Interviewer: The target is a carrier domain-containing protein from unclassified Gemmatimonadota: MPVTEILERTRAYVRDNFLYMRPDFVLGDDDPLLAKGVIDSMGVMEMIGFLTSEFGIAVADEEVTEENLGSVSAIARFVSGKARQTEAA

The starting antibody Fv, numbered sequentially along each chain, is: VH: EVQLQQSGPELVKPGASVKVSCKASGYTFTKYQIYWVKQNHGESLEWIAYIMLILGSTFYNQKFQGKATVTLDKSSSTAFMHLNSLTSEDSAVYYCARSNRQLDFWGQGTLVTVSA VL: QAVVTQESALTTSPGETVTLTCRSSTGAVADGHYVNWVQEKPDHLFSGLIGVGNKRLPGVPARFSGSLTGDKAVLTITGAQTEDEAIYFCALLINNRWVFGGGTKLTVL

Designer: Every structure and binding outcome here is computed, with nothing measured.

Interviewer: The first variant puts asparagine in place of VH Tyr32 and arginine in place of VL Gly32. The tyrosine grazes target Ser41, and the glycine grazes target Tyr20 and Met21. What happens?

Designer: The pair is predicted to diminish binding sharply, and no reliable complex emerges. Arginine may crowd the site, though neither mutation is tested alone.

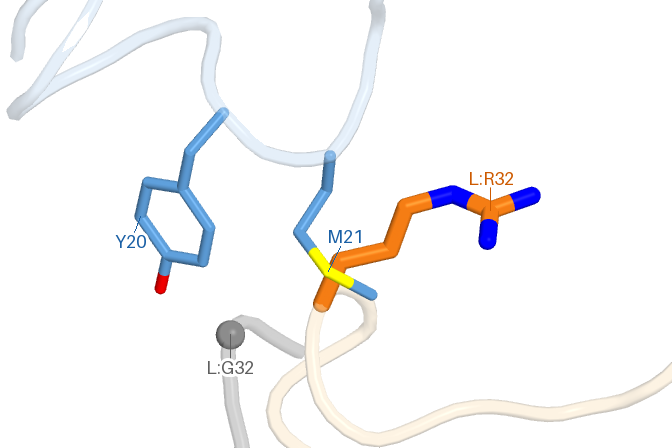
Arginine in place of VL Gly32 near target Tyr20 and Met21, with the old residue gray, the new orange and the target blue. Dashes in these pictures mark polar contacts in a single prediction; only those that persist from model to model count as bonds in the text.

Interviewer: What about phenylalanine in place of VH Tyr32, with alanine in place of VH Ile54, which rests against target Ser41, Val44 and Val64?

Designer: That is expected to hurt badly. The binding arrangement becomes uncertain, perhaps because alanine is too short to cover the two nonpolar valines.

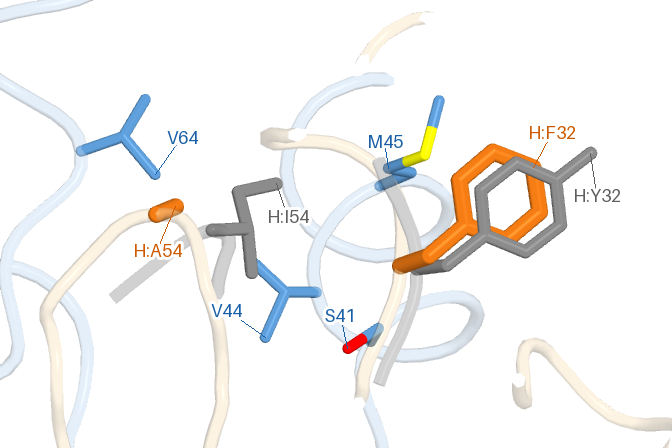
Alanine in place of VH Ile54 and phenylalanine in place of VH Tyr32, overlaid on the earlier pose near target Ser41, Val44, Met45 and Val64.

Interviewer: VH Ser57 hydrogen-bonds to target Glu66, while VH Arg101 touches target Met42 and forms salt bridges with Asp40 and Glu46. How do tyrosine in place of Ser57 and lysine in place of Arg101 fare?

Designer: They are predicted to be very harmful, leaving no dependable pose. Lysine keeps the charge but may bridge two carboxylates less well than arginine's broad tip. The bulky tyrosine could also contribute.

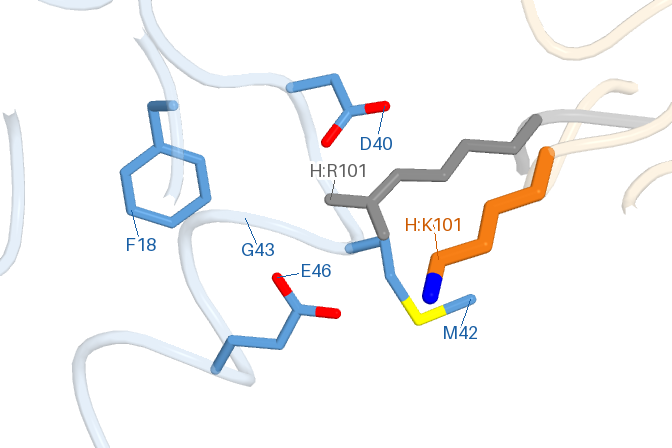
Lysine in place of VH Arg101, overlaid on the earlier pose near target Asp40, Met42 and Glu46.

Interviewer: VH Leu55 contacts target Leu34, Val64 and Thr65. Suppose serine goes in place of Leu55, and leucine in place of VL Gly32, beside target Met21?

Designer: The modelled interaction gets much weaker, with no convincing placement. Small, polar serine plausibly leaves a hydrophobic patch uncovered. The starting design remains the incumbent.

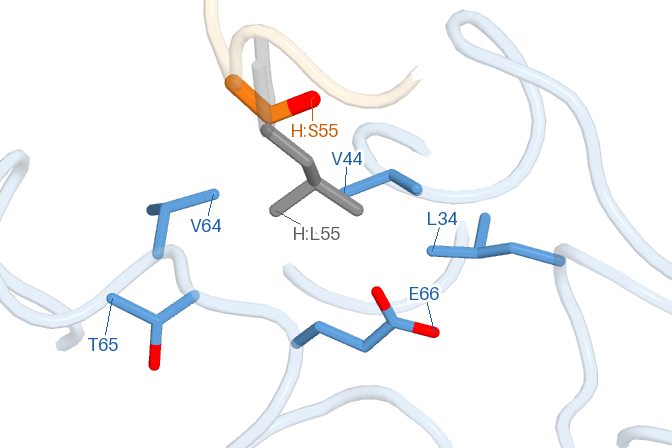
Serine in place of VH Leu55, overlaid on the earlier pose near target Leu34, Val64 and Thr65.

Interviewer: And serine in place of VL Gly32, with leucine in place of VL Asn95, which touches and hydrogen-bonds to target Arg22?

Designer: This is predicted to boost binding, and both mutations enter the incumbent. The serine settles against target Tyr20 and Met21, and the leucine against target Arg22 and Gly37. The added packing may outweigh the lost hydrogen bond to Arg22, another lost between VL Asn96 and the target Ile39 backbone, and looser packing of VH Arg101 against target Asp40. Neither mutation can take sole credit.

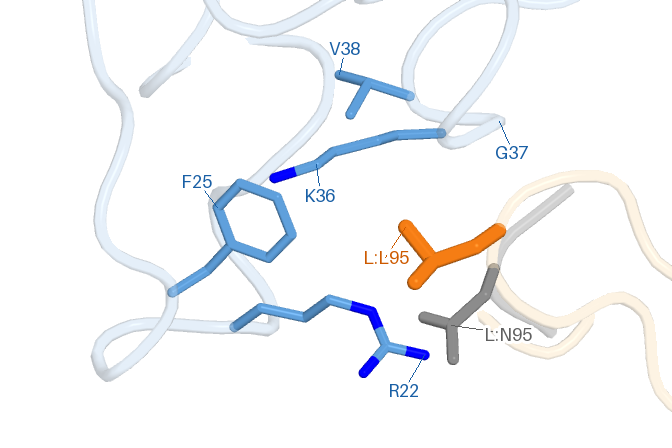
Leucine in place of VL Asn95, near target Arg22, Gly37 and Val38.

Interviewer: VH Asn100 now only brushes target Met42, as VL Ile94 does target Arg22. What comes of histidine in place of Asn100 and valine in place of Ile94?

Designer: They are expected to hurt considerably. Histidine meets Met42, valine still skims Arg22, and VH Arg101 regains packing with target Asp40, while VL Ser32 loses target Tyr20. These contacts don't explain so large a drop.

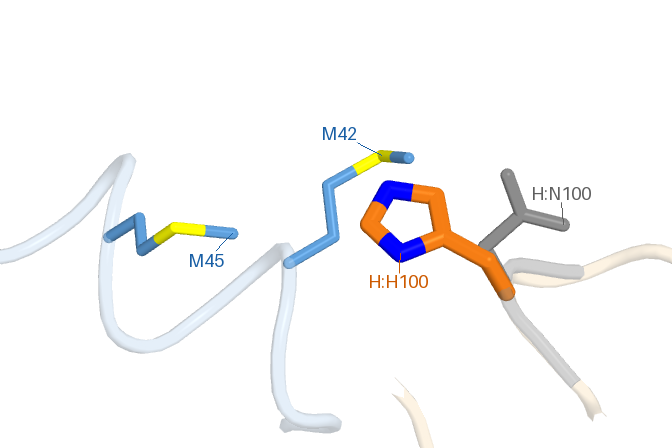
Histidine in place of VH Asn100, near target Met42 and Met45.

Interviewer: How about glutamate in place of that VH Asn100, plus leucine in place of VH Phe59, which lies against target Leu34 and Ala35?

Designer: The modelled interaction gets weaker. Leucine keeps only Ala35. Glutamate hydrogen-bonds to target Ser41 and the Met42 backbone, but approaches the negative Asp40, and VH Gln33 loses its hold on Ser41. Charge repulsion and displaced bonds may outweigh the gains, which include VH Tyr50 meeting target Leu34.

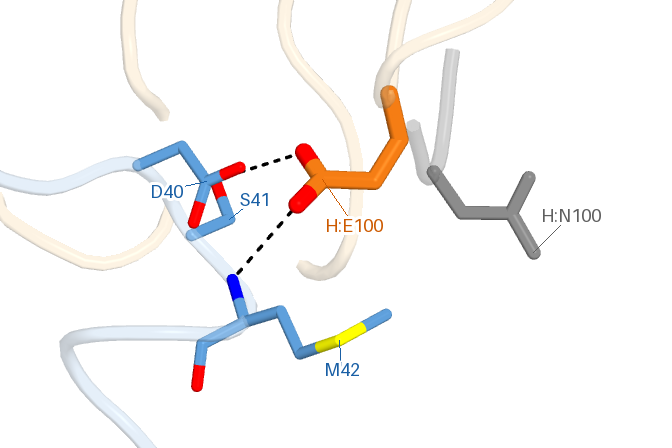
Glutamate in place of VH Asn100, near target Asp40, Ser41 and Met42.

Interviewer: VH Lys31 touches target Met45, and VL Leu95 touches target Arg22 and Gly37. What does asparagine in place of each do?

Designer: It is predicted to diminish binding greatly, and no trustworthy pose remains. That fits a role for the leucine's nonpolar packing, although losing lysine's long reach toward Met45 could matter too.

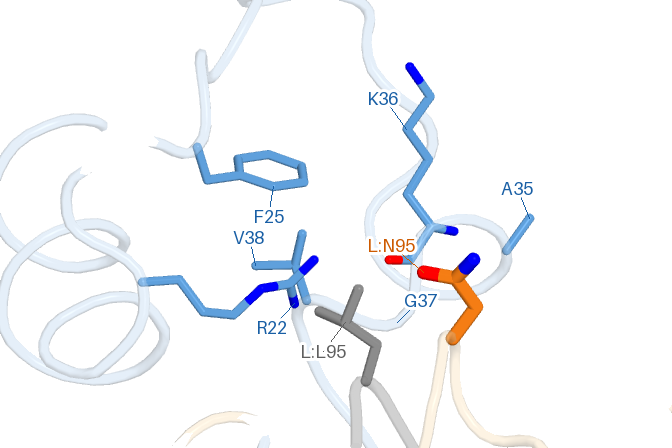
Asparagine in place of VL Leu95, near target Arg22, Gly37 and Val38.

Interviewer: Take isoleucine in place of that same VL Leu95, with leucine in place of VH Phe59, over target Leu34 and Ala35. What is the prediction?

Designer: The pair is predicted to be highly harmful, with the docking unresolved. Both positions stay hydrophobic, so shape probably matters: isoleucine branches nearer the backbone, and leucine lacks phenylalanine's flat face.

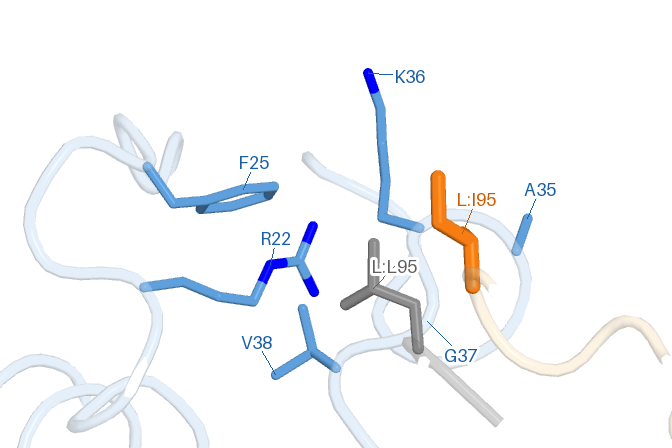
Isoleucine in place of VL Leu95, near target Arg22, Gly37 and Val38.

Interviewer: What about asparagine in place of VH Tyr32, at the edge of target Ser41, and valine in place of VH Leu55, against target Leu34, Val64 and Thr65?

Designer: This variant is expected to help and becomes the incumbent. Both new residues keep those contacts. VH Ser57 recovers a hydrogen bond to target Glu66, while VL Ser32 loses target Tyr20. Valine, unlike the earlier serine, stays hydrophobic, and its shorter reach may let the loop settle, though its effect isn't isolated. The asparagine's acceptance here also casts suspicion on the first variant's arginine.

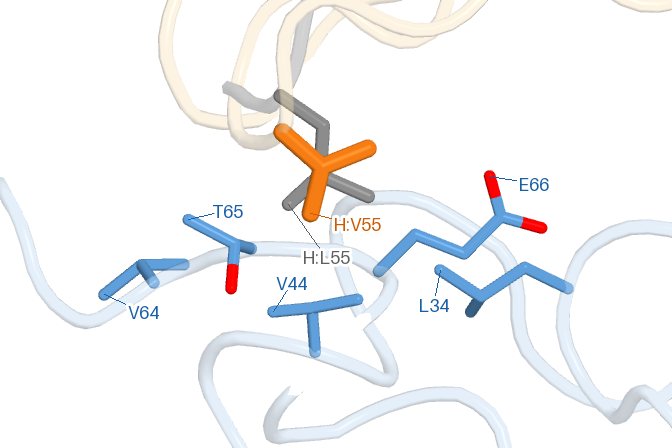
Valine in place of VH Leu55, near target Leu34, Val64, Thr65 and Glu66.

Interviewer: VH Ile54 now contacts target Ser41, Val44, Met45 and Val64. How does phenylalanine in place of Ile54 do, with aspartate in place of VH Asn100, which skims target Met42?

Designer: The modelled interaction gets far weaker. Aspartate leans on Met42, but phenylalanine keeps only Met45 and Val64. The ring may fit isoleucine's niche poorly, and another negative charge may be unwelcome around target Asp40.

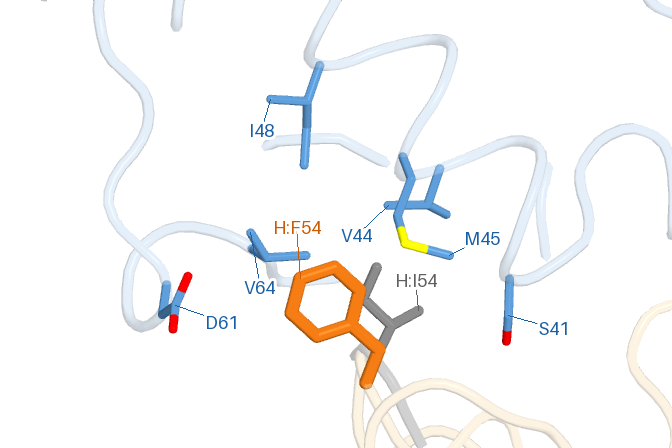
Phenylalanine in place of VH Ile54, near target Ser41, Val44, Met45 and Val64.

Interviewer: VH Arg101 pairs with target Asp40 and touches Met42, and VL Ser32 touches target Met21. What follows from isoleucine in place of Arg101 and glycine in place of Ser32?

Designer: Predicted binding diminishes steeply, and the complex has no reliable geometry. Isoleucine cannot form the salt bridge, a likely cost, and glycine has no side chain to offer Met21.

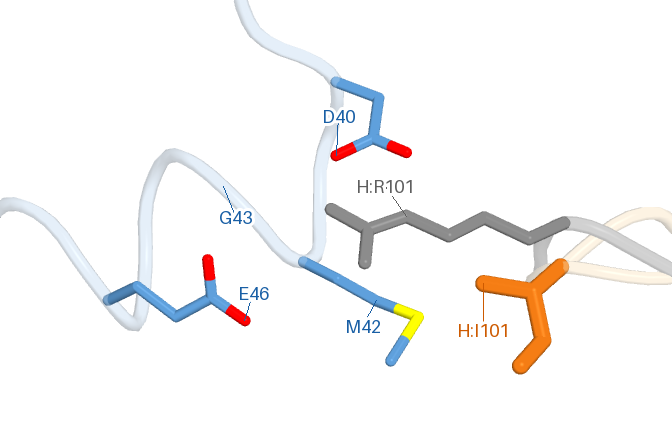
Isoleucine in place of VH Arg101, overlaid on the earlier pose near target Asp40, Met42 and Glu46.

Interviewer: And tyrosine in place of both VH Ser57, hydrogen-bonded to target Glu66, and VH Asn100, just reaching target Met42?

Designer: Together they are expected to hurt a great deal. VH Tyr57 lies against target Leu34, Ala35 and Glu66 without the hydrogen bond, and VH Tyr100 meets Met42. The extra bulk may be a poor trade for a well-placed polar bond.

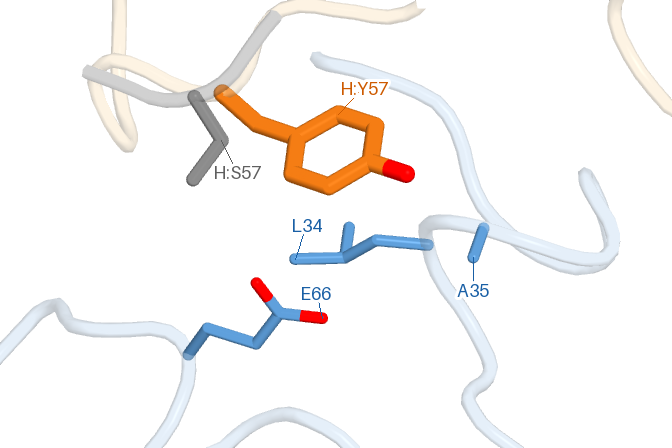
Tyrosine in place of VH Ser57, near target Leu34, Ala35 and Glu66.

Interviewer: VL Asn96 sits against target Gly37 and Asp40, and VL Arg97 hydrogen-bonds to the target backbone at Ala35 and Lys36. What of methionine in place of Asn96 and tryptophan in place of Arg97?

Designer: That variant is predicted to be severely harmful, giving no credible pose. Two bulky, largely nonpolar side chains probably suit this exposed backbone and acidic group poorly.

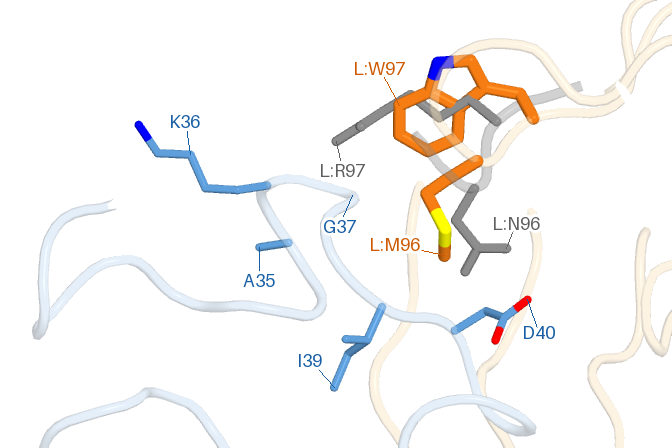
Methionine in place of VL Asn96 and tryptophan in place of VL Arg97, near target Ala35, Lys36, Gly37 and Asp40.

Interviewer: Suppose glutamate goes in place of that backbone-bonding VL Arg97, and leucine in place of VH Val55, against target Leu34, Val64 and Thr65?

Designer: The modelled interaction weakens greatly. Leucine keeps those contacts, but glutamate finds no lasting partner. Despite some gains elsewhere, VH Ser57 loses its bond to target Glu66, and VL Leu95 leaves target Arg22. Glutamate cannot donate hydrogen bonds to backbone carbonyls, which likely contributes.

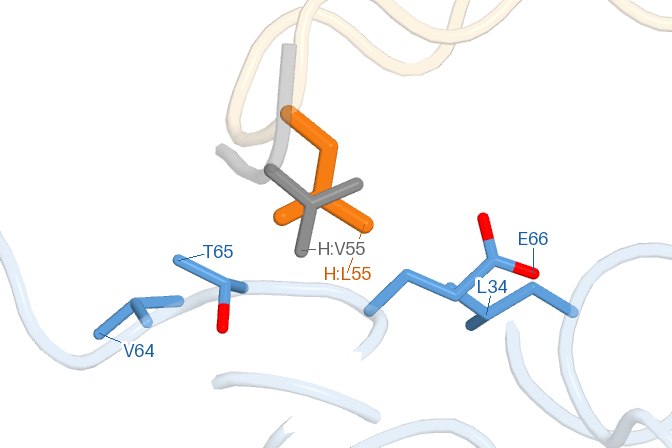
Leucine in place of VH Val55, near target Leu34, Val64, Thr65 and Glu66.

Interviewer: Which design comes out best overall?

Designer: The one with asparagine in place of VH Tyr32, valine in place of VH Leu55, serine in place of VL Gly32 and leucine in place of VL Asn95. Its predicted binding is far better than the starting design's, with moderate confidence in the interface: VH: EVQLQQSGPELVKPGASVKVSCKASGYTFTKNQIYWVKQNHGESLEWIAYIMLIVGSTFYNQKFQGKATVTLDKSSSTAFMHLNSLTSEDSAVYYCARSNRQLDFWGQGTLVTVSA VL: QAVVTQESALTTSPGETVTLTCRSSTGAVADSHYVNWVQEKPDHLFSGLIGVGNKRLPGVPARFSGSLTGDKAVLTITGAQTEDEAIYFCALLILNRWVFGGGTKLTVL

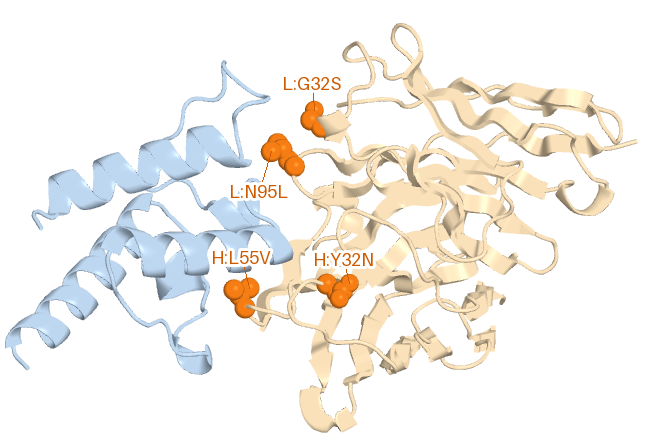
The whole final complex, with the target pale blue, the binder pale orange and the mutated side chains as orange spheres.

Interviewer: What does this target want from a binder?

Designer: The predictions favor close-fitting hydrophobic residues over target Leu34, Val44 and Val64, supplied by VH Met52, Ile54, Val55 and Phe59. Around them, they favor VH Gln33 against target Ser41, the small hydroxyl of VH Ser57 toward target Glu66, and positive VH Arg101 at target Asp40. In VL, they favor small Ser32 by target Met21, nonpolar Leu95 against target Arg22, Gly37 and Val38, polar Asn96 by target Asp40, and Arg97 donating hydrogen bonds to the target backbone.

Because the mutations come in pairs, individual preferences are tentative. Still, the predictions discourage replacing either arginine, shrinking or enlarging VH Ile54, making VH position 55 polar, and putting rings or acids at VH position 100.